# Designing a minibinder against an archaeal peptidylprolyl isomerase

How do you grip a site made largely of loops? This one mixes hydrophobic side chains, histidines, scattered charges and exposed backbone, so a binder must cover greasy patches while repaying the polar groups it takes away from water.

The target is an archaeal peptidylprolyl isomerase: MVLTKESDFVEIDYVGRIKESNKIFDLTFEDLAKKENIQSVGHHHYGAKVICLGMNNILSAIDKFLINKETNKTYTLELSSDQAFGKKDPKLMKIFPADALRKQNINPVPGLQINATGLLGTIVSVAGGRVTIDFNHPLASKNLVYELTINKIVSDDKQKLSSLVQSLIGLHDHDFTISLENNKAVIKSGTKLSDQTKEVFTKKVKVIIPNIDVSFSE

The starting binder has 87 residues: MDEKKEILEILDKILDAVEEGKSPGDIYNILKKFVFKLREVPGIDNDDLKKLINALYYFAGPNPSDDPKDRSELREVLNELKEALKE

The predicted pose of the binder on its target:
């Protein structure tokens, strides 16, 4: 049985839950997301993810855990808050007059997420004309449980490069094309890339996939 | 000023982490302490700070982003802030 190692590109699926509440906060399965009516604040694209082990493309504690593992097995990993989003900082708890929020047409209720003073926060309590807002990350001080499956070790260099373009440059897979022949890759971006971005990417590919020469076309 | 130089060094560290493909959670943990420090620096425009906070929200908010464009948006905003601080 082949075990994963550092520098392997792996295709993974997962479900991440908050340990205390058992609420799903992150997952790769679209059908489960629809069944559970899961909302996403940002843009979320379902489907298995390709990551390079050792690069921390995913939380570093998960990245480290996935080394020396078998494919097609589901693992359970518990992360303490220190391994995830850290502990809440009491200095990020701020108190505002309730009237100040109402003047902005905000009816303060516990659990409401608001943008106050240019910062996103969650209302924790409303009492005595005071509103306490928590500007910590919503997952701060939360313990997490991940169910993780490594579907396969990726062998296709084009898929490896596509993963690196997405994770290092930040382009969606529909915003670029890759031509790969004789270990020479030509990347055509749908958006203009700076010379610095191209140079940094090329250098990193030489370290990660040393047999591939990268260039960019218009 | 020593504080402005320190801020630029932290920005470079964050930009390196972004360009190395580090996860949203790891980048958030570096950046969260920095955002509140930036609010107190003279010469920082509130609009620049709002841009950074919004980009960070989409990148590493309640559901960490897996959209590559959220990463590139954060990089762009960090670079704009870095250039503004040099002026």
């Amino acid at each position: 049985m082949v075990l994963t190692k550092e520098s392997d590109f792996v295709e993974i699926d997962y479900v991440g839950r908050i340990k205390e509440s058992n609420k799903i906060f992150d997952l790769t399965f679209e059908d489960l997301a629809k069944k559970e009516n899961i909302q996403s604040v940002g843009h979320h694209h379902y489907g298995a993810k390709v990551i390079c082990l050792g690069m921390n493309n995913i939380l570093s504690a998960i990245d480290k855990f996935l080394i020396n593992k078998e494919t097609n097995k589901t693992y359970t990993l518990e992360l303490s808050s220190d391994q995830a989003f850290g502990k809440k900082d009491p200095k990020l708890m701020k108190i505002f007059p309730a009237d100040a929020l109402r003047k902005q047409n905000i009816n303060p209720v516990p659990g409401l997420q608001i943008n106050a003073t240019g910062l996103l926060g969650t209302i924790v309590s409303v009492a005595g004309g005071r509103v306490t807002i928590d500007f910590n990350h919503p997952l701060a001080s939360k313990n997490l449980v991940y169910e993780l499956t490594i579907n396969k070790i990726v062998s296709d260099d084009k898929q490896k490069l596509s993963s690196l373009v997405q994770s290092l440059i930040g382009l969606h897979d529909h915003d670029f094309t890759i031509s790969l022949e004789n270990n020479k890759a030509v990347i055509k971006s749908g958006t203009k890339l700076s010379d610095q971005t191209k140079e940094v990417f090329t250098k990193k590919v030489k370290v990660i996939i040393p047999n591939i020469d990268v260039s960019f076309s218009e | 000023m020593d504080e402005k130089k320190e801020i630029l060094e932290i920005l470079d560290k964050i930009l390196d982490a972004v360009e190395e493909g580090k996860s949203p959670g790891d980048i958030y943990n570096i950046l969260k302490k920095f955002v509140f420090k930036l609010r107190e620096v003279p010469g920082i425009d509130n609009d620049d700070l709002k841009k950074l906070i919004n980009a960070l929200y989409y990148f590493a908010g309640p559901n960490p982003s897996d959209d590559p464009k959220d990463r590139s948006e954060l990089r762009e905003v960090l670079n704009e802030l870095k250039e503004a601080l040099k002026e």

Every structure and binding outcome here is computed, and none has been measured.

## Asp70 to Glu

It would seem that Asp70 to Glu leaves predicted affinity where it was. In the binder's fourth helix, Asp70 only grazes target His43, whereas the longer Glu hydrogen-bonds to its backbone. Binder Asp66 meanwhile loses contacts with target His44 and His45, which may cancel the gain. The starting design remains the running best.

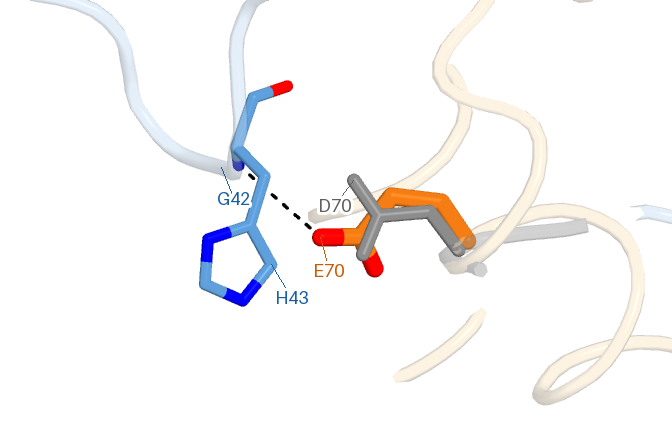
Asp70 to Glu beside target Gly42 and His43, with the old side chain gray, the new one orange and target residues blue. In every panel, a dashed line is a polar contact in that particular model; the text counts only contacts that most of the models share.

## Gly25 to Ser

Note on Gly25 to Ser: predicted affinity is essentially unchanged. Ser gives this second-helix position real contact with target Phe85, but neighboring binder Asp26 loses its bond to the backbone of target Ser60. Gly stays.

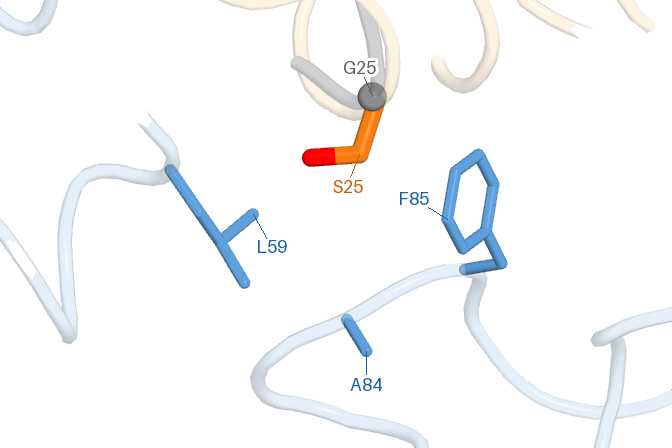
Gly25 to Ser with target Leu59, Ala84 and Phe85.

## Arg75 to Glu

When Arg75 to Glu is modeled, the complex is severely destabilized, and no reliable placement emerges. From the fourth helix, Arg75 donates hydrogen bonds to the backbone of target Leu168 and Ile169. Glu cannot donate them and would probably face the carbonyl oxygens with a like charge. Arg stays.

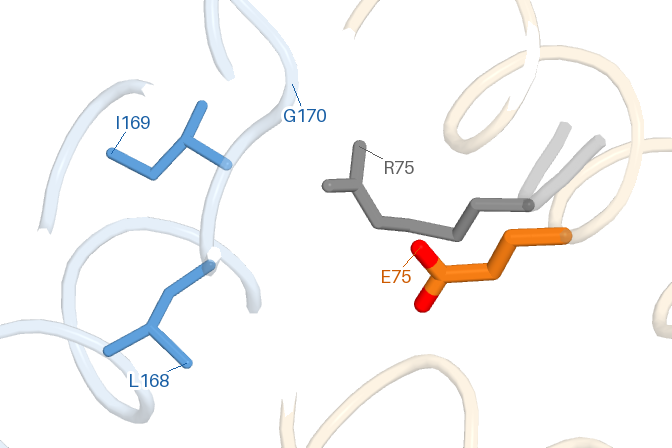
Arg75 to Glu near target Leu168, Ile169 and Gly170.

## Gly25 to Ala, Tyr28 to Phe, Pro68 to Gly

The binder with these substitutions is predicted to underperform the running best. Ala25 gains contact with target Leu59 and Phe85, while Phe28 still meets target His137 but lacks the hydroxyl to bond with its backbone. Gly68 gives up the fourth-helix proline's seat against target Gln166 and Gly170 through His172. Either loss could matter, and the mutant is dropped.

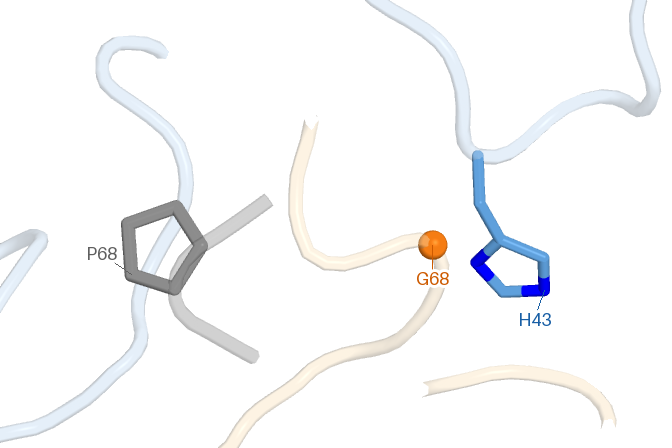
Pro68 to Gly near target His43, with the old binder superimposed on the new pose.

## Glu20 to Asp

It would seem that Glu20 to Asp raises predicted affinity. Glu20, in the first helix, only skims the target, while Asp forms a salt bridge with target Lys204. The shorter side chain presumably places its charge better, outweighing a lost bond from binder Arg75 to target Leu168. This becomes the running best.

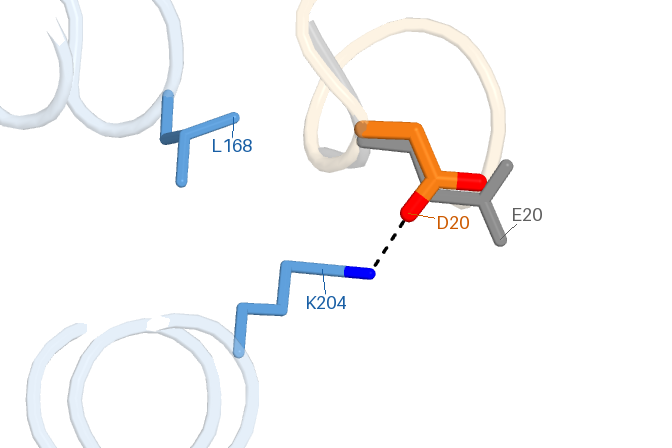
Glu20 to Asp with target Leu168 and Lys204.

## Lys32 to Ile, Ile53 to Glu, Gly61 to Gln

Note on this trio: it improves predicted affinity. In the second helix, Ile32 settles against target Leu92, which Lys hardly reached. Glu53, in the third, keeps Ile's contacts with target Gly118 and Leu119. Loop residue Gln61 trades a backbone bond to target His137 for contact with Val41, and binder Tyr28 switches its bond to the backbone of target Phe135.

Better hydrophobic coverage is a plausible reason, though no substitution can be credited alone. All three carry forward.

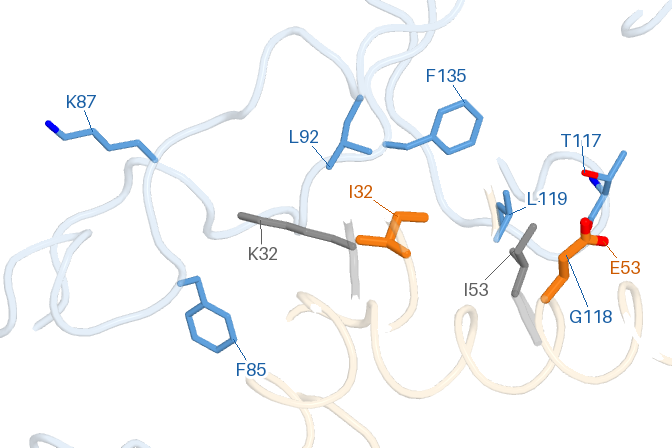
Ile53 to Glu and Lys32 to Ile with target Leu92, Gly118, Leu119 and Phe135.

## Tyr28 to His

When Tyr28 to His is modeled, the complex is about as stable as before. His keeps a ring against target His137 but loses the Phe135 bond and the Asn136 contact, suggesting that those two are dispensable here. Tyr is retained.

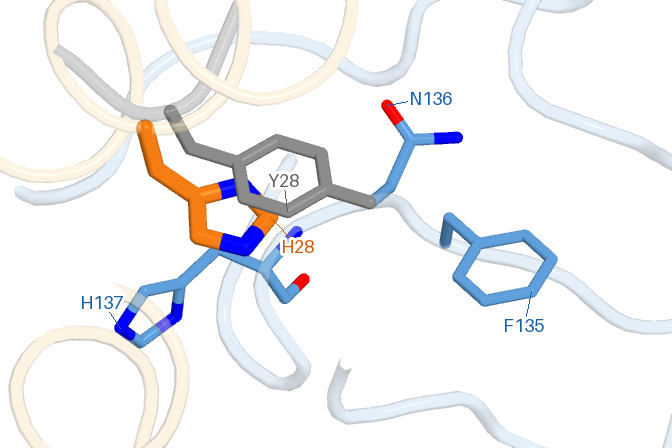
Tyr28 to His near target Phe135, Asn136 and His137, with the old binder superimposed on the new pose.

## Tyr58 to Trp

The binder with Tyr58 to Trp roughly matches the running best in predicted binding. Both third-helix aromatics lie against target Val41 and His43, so the larger ring apparently finds nothing extra. Tyr stays.

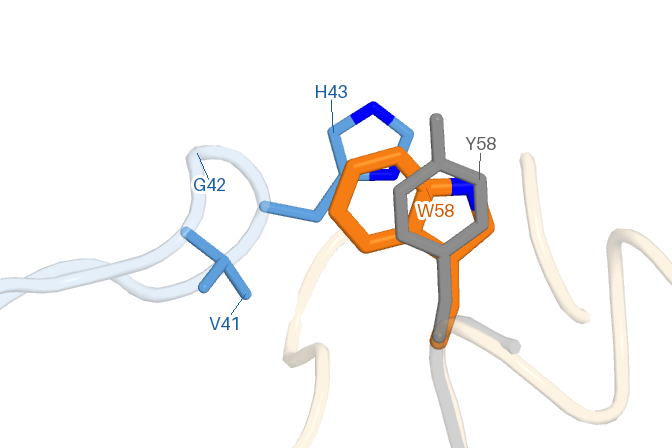
Tyr58 to Trp beside target Val41, Gly42 and His43.

## Asp66 to Gly

It would seem that Asp66 to Gly lowers predicted affinity. This loop Asp hydrogen-bonds to target His43 and His45 and forms a salt bridge with Lys49. Gly holds no lasting contact, and binder Ser65 and Asp67 also lose their bonds to target His43. The carboxylate probably anchors the loop, and it is kept.

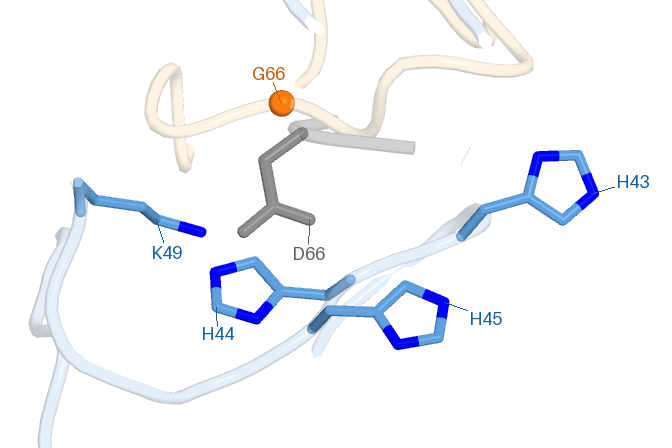
Asp66 to Gly with target His43, His44, His45 and Lys49.

## Ala60 to Asn, Pro62 to Ile, Ser72 to Ala

Note on this combination: it sharply weakens predicted affinity. Asn60 still meets target Leu120 from the third helix, and Ile62 adds target Leu139 to its contacts. In the fourth helix, Ala72 loses Ser's bond to the backbone of target Gly170.

That missing bond, a polar amide against leucine, or a loop loosened without proline could each contribute. None is kept.

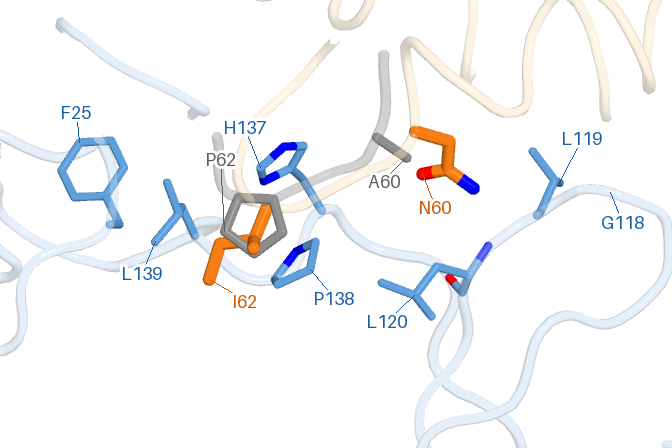
Pro62 to Ile and Ala60 to Asn near target Phe25, Leu120, Pro138 and Leu139.

## Tyr28 to Leu, Ile32 to Met, Gln61 to Glu

When these substitutions are modeled, the complex is greatly destabilized and its arrangement becomes uncertain. The mutant removes a ring from target His137, changes the shape meeting Leu92, and may put a charge against Val41. Without a trustworthy structure, the cause stays open. The running best stands.

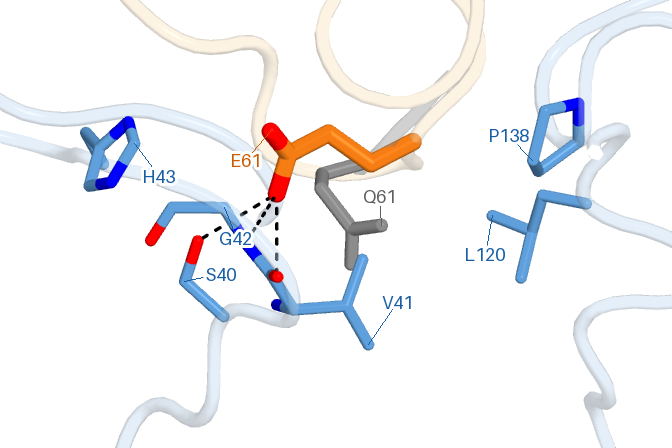
Gln61 to Glu near target Val41, His43, Leu120 and Pro138.

## Glu19 to Asp

The binder with Glu19 to Asp is predicted to bind about as well as the running best. Either acid rests against target Val200 from the first helix, and shortening it adds no partner. The substitution is not adopted.

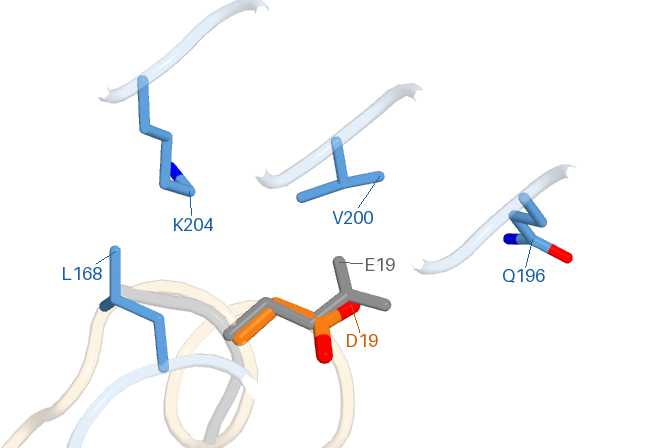
Glu19 to Asp near target Val200 and Lys204.

## Glu19 to Leu

It would seem that Glu19 to Leu raises predicted affinity. Leu only brushes target Leu168, Val200 and Lys204, so its own contacts explain little, although binder Asp20 gains contact with target Lys204. Since both acids fare alike, removing charge beside a hydrophobic patch may be what helps. Leu19 carries forward.

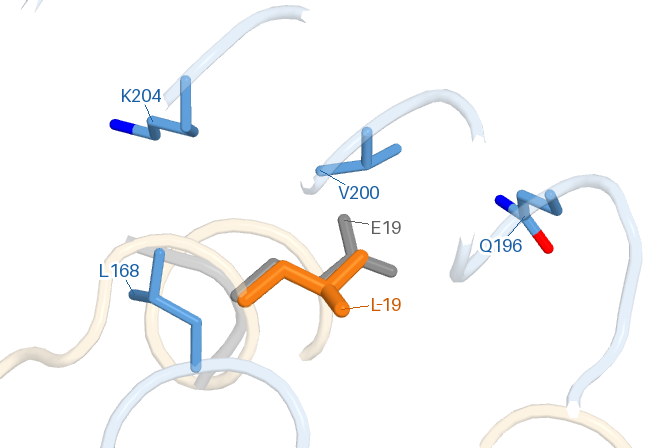
Glu19 to Leu with target Leu168, Val200 and Lys204.

## Ile32 to Val, Glu53 to Phe, Asp70 to Gln

Note on this set: it greatly weakens predicted affinity. Val32 retreats from target Leu92 and Leu119, while Phe53 adds contact with Thr117. Gln70 loses the hydrogen bond that Asp now makes to target His43, and the salt bridge from binder Lys33 to target Asp89 disappears. The blame cannot be divided, and the mutant is dropped.

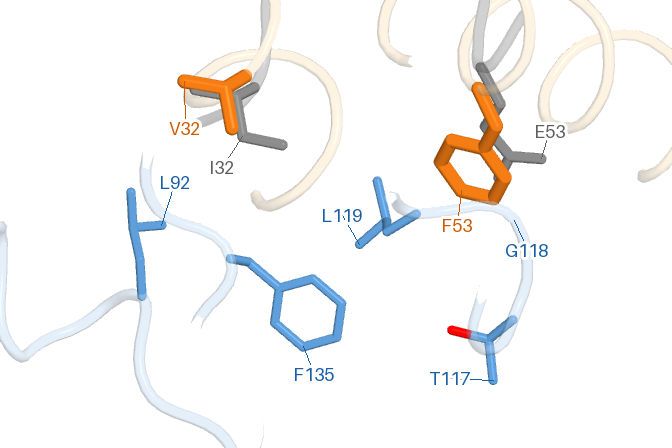
Glu53 to Phe and Ile32 to Val with target Leu92, Thr117, Leu119 and Phe135.

## Ser23 to Pro

When Ser23 to Pro is modeled, the complex is stabilized. Pro gives up a backbone hydrogen bond to target Asn56 but nestles against Asn57 as well as Ile58. Binder Asn29 and Pro64 gain bonds to target Phe85 and His44, respectively. Proline may stiffen the loop before the second helix in a useful shape, and it is kept.

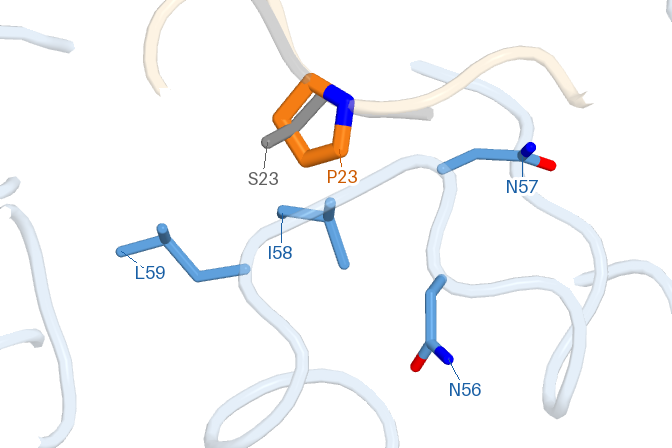
Ser23 to Pro beside target Asn56, Asn57, Ile58 and Leu59.

## What the target wants

The best design combines Leu19, Asp20, Pro23, Ile32, Glu53 and Gln61. It has a confident modeled interface and is predicted to bind far better than the start.

Its sequence is: MDEKKEILEILDKILDAVLDGKPPGDIYNILIKFVFKLREVPGIDNDDLKKLENALYYFAQPNPSDDPKDRSELREVLNELKEALKE

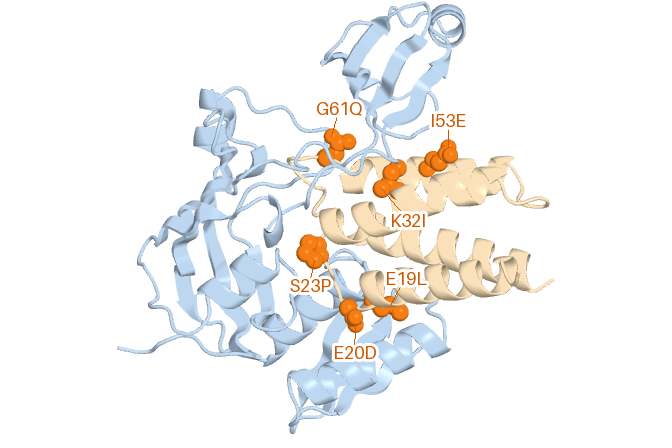
The final complex, with the target pale blue, the binder pale orange and side chains that differ from the start as orange spheres.

The predictions favor precisely placed polar groups on the binder: Arg75 donating to the backbone of target Ile169, Asp66 engaging target His45 and Lys49, and a short acid at 20 for target Lys204. They also favor Leu over an acid at 19, and Pro at 23.

Binder Ile32 and Phe36 cover the target's Leu92, Leu119 and Phe135 patch, while Tyr57 and Tyr58 meet target Val41. Binder position 58 accepts Tyr or Trp, and 28 accepts Tyr or His. Keeping Ile32, Pro62, Pro68, Asp70 and Ser72 looks prudent, though their replacements fare poorly only in combinations.

Above all, the predictions argue against reversing the charge at 75 or stripping the side chain from 66.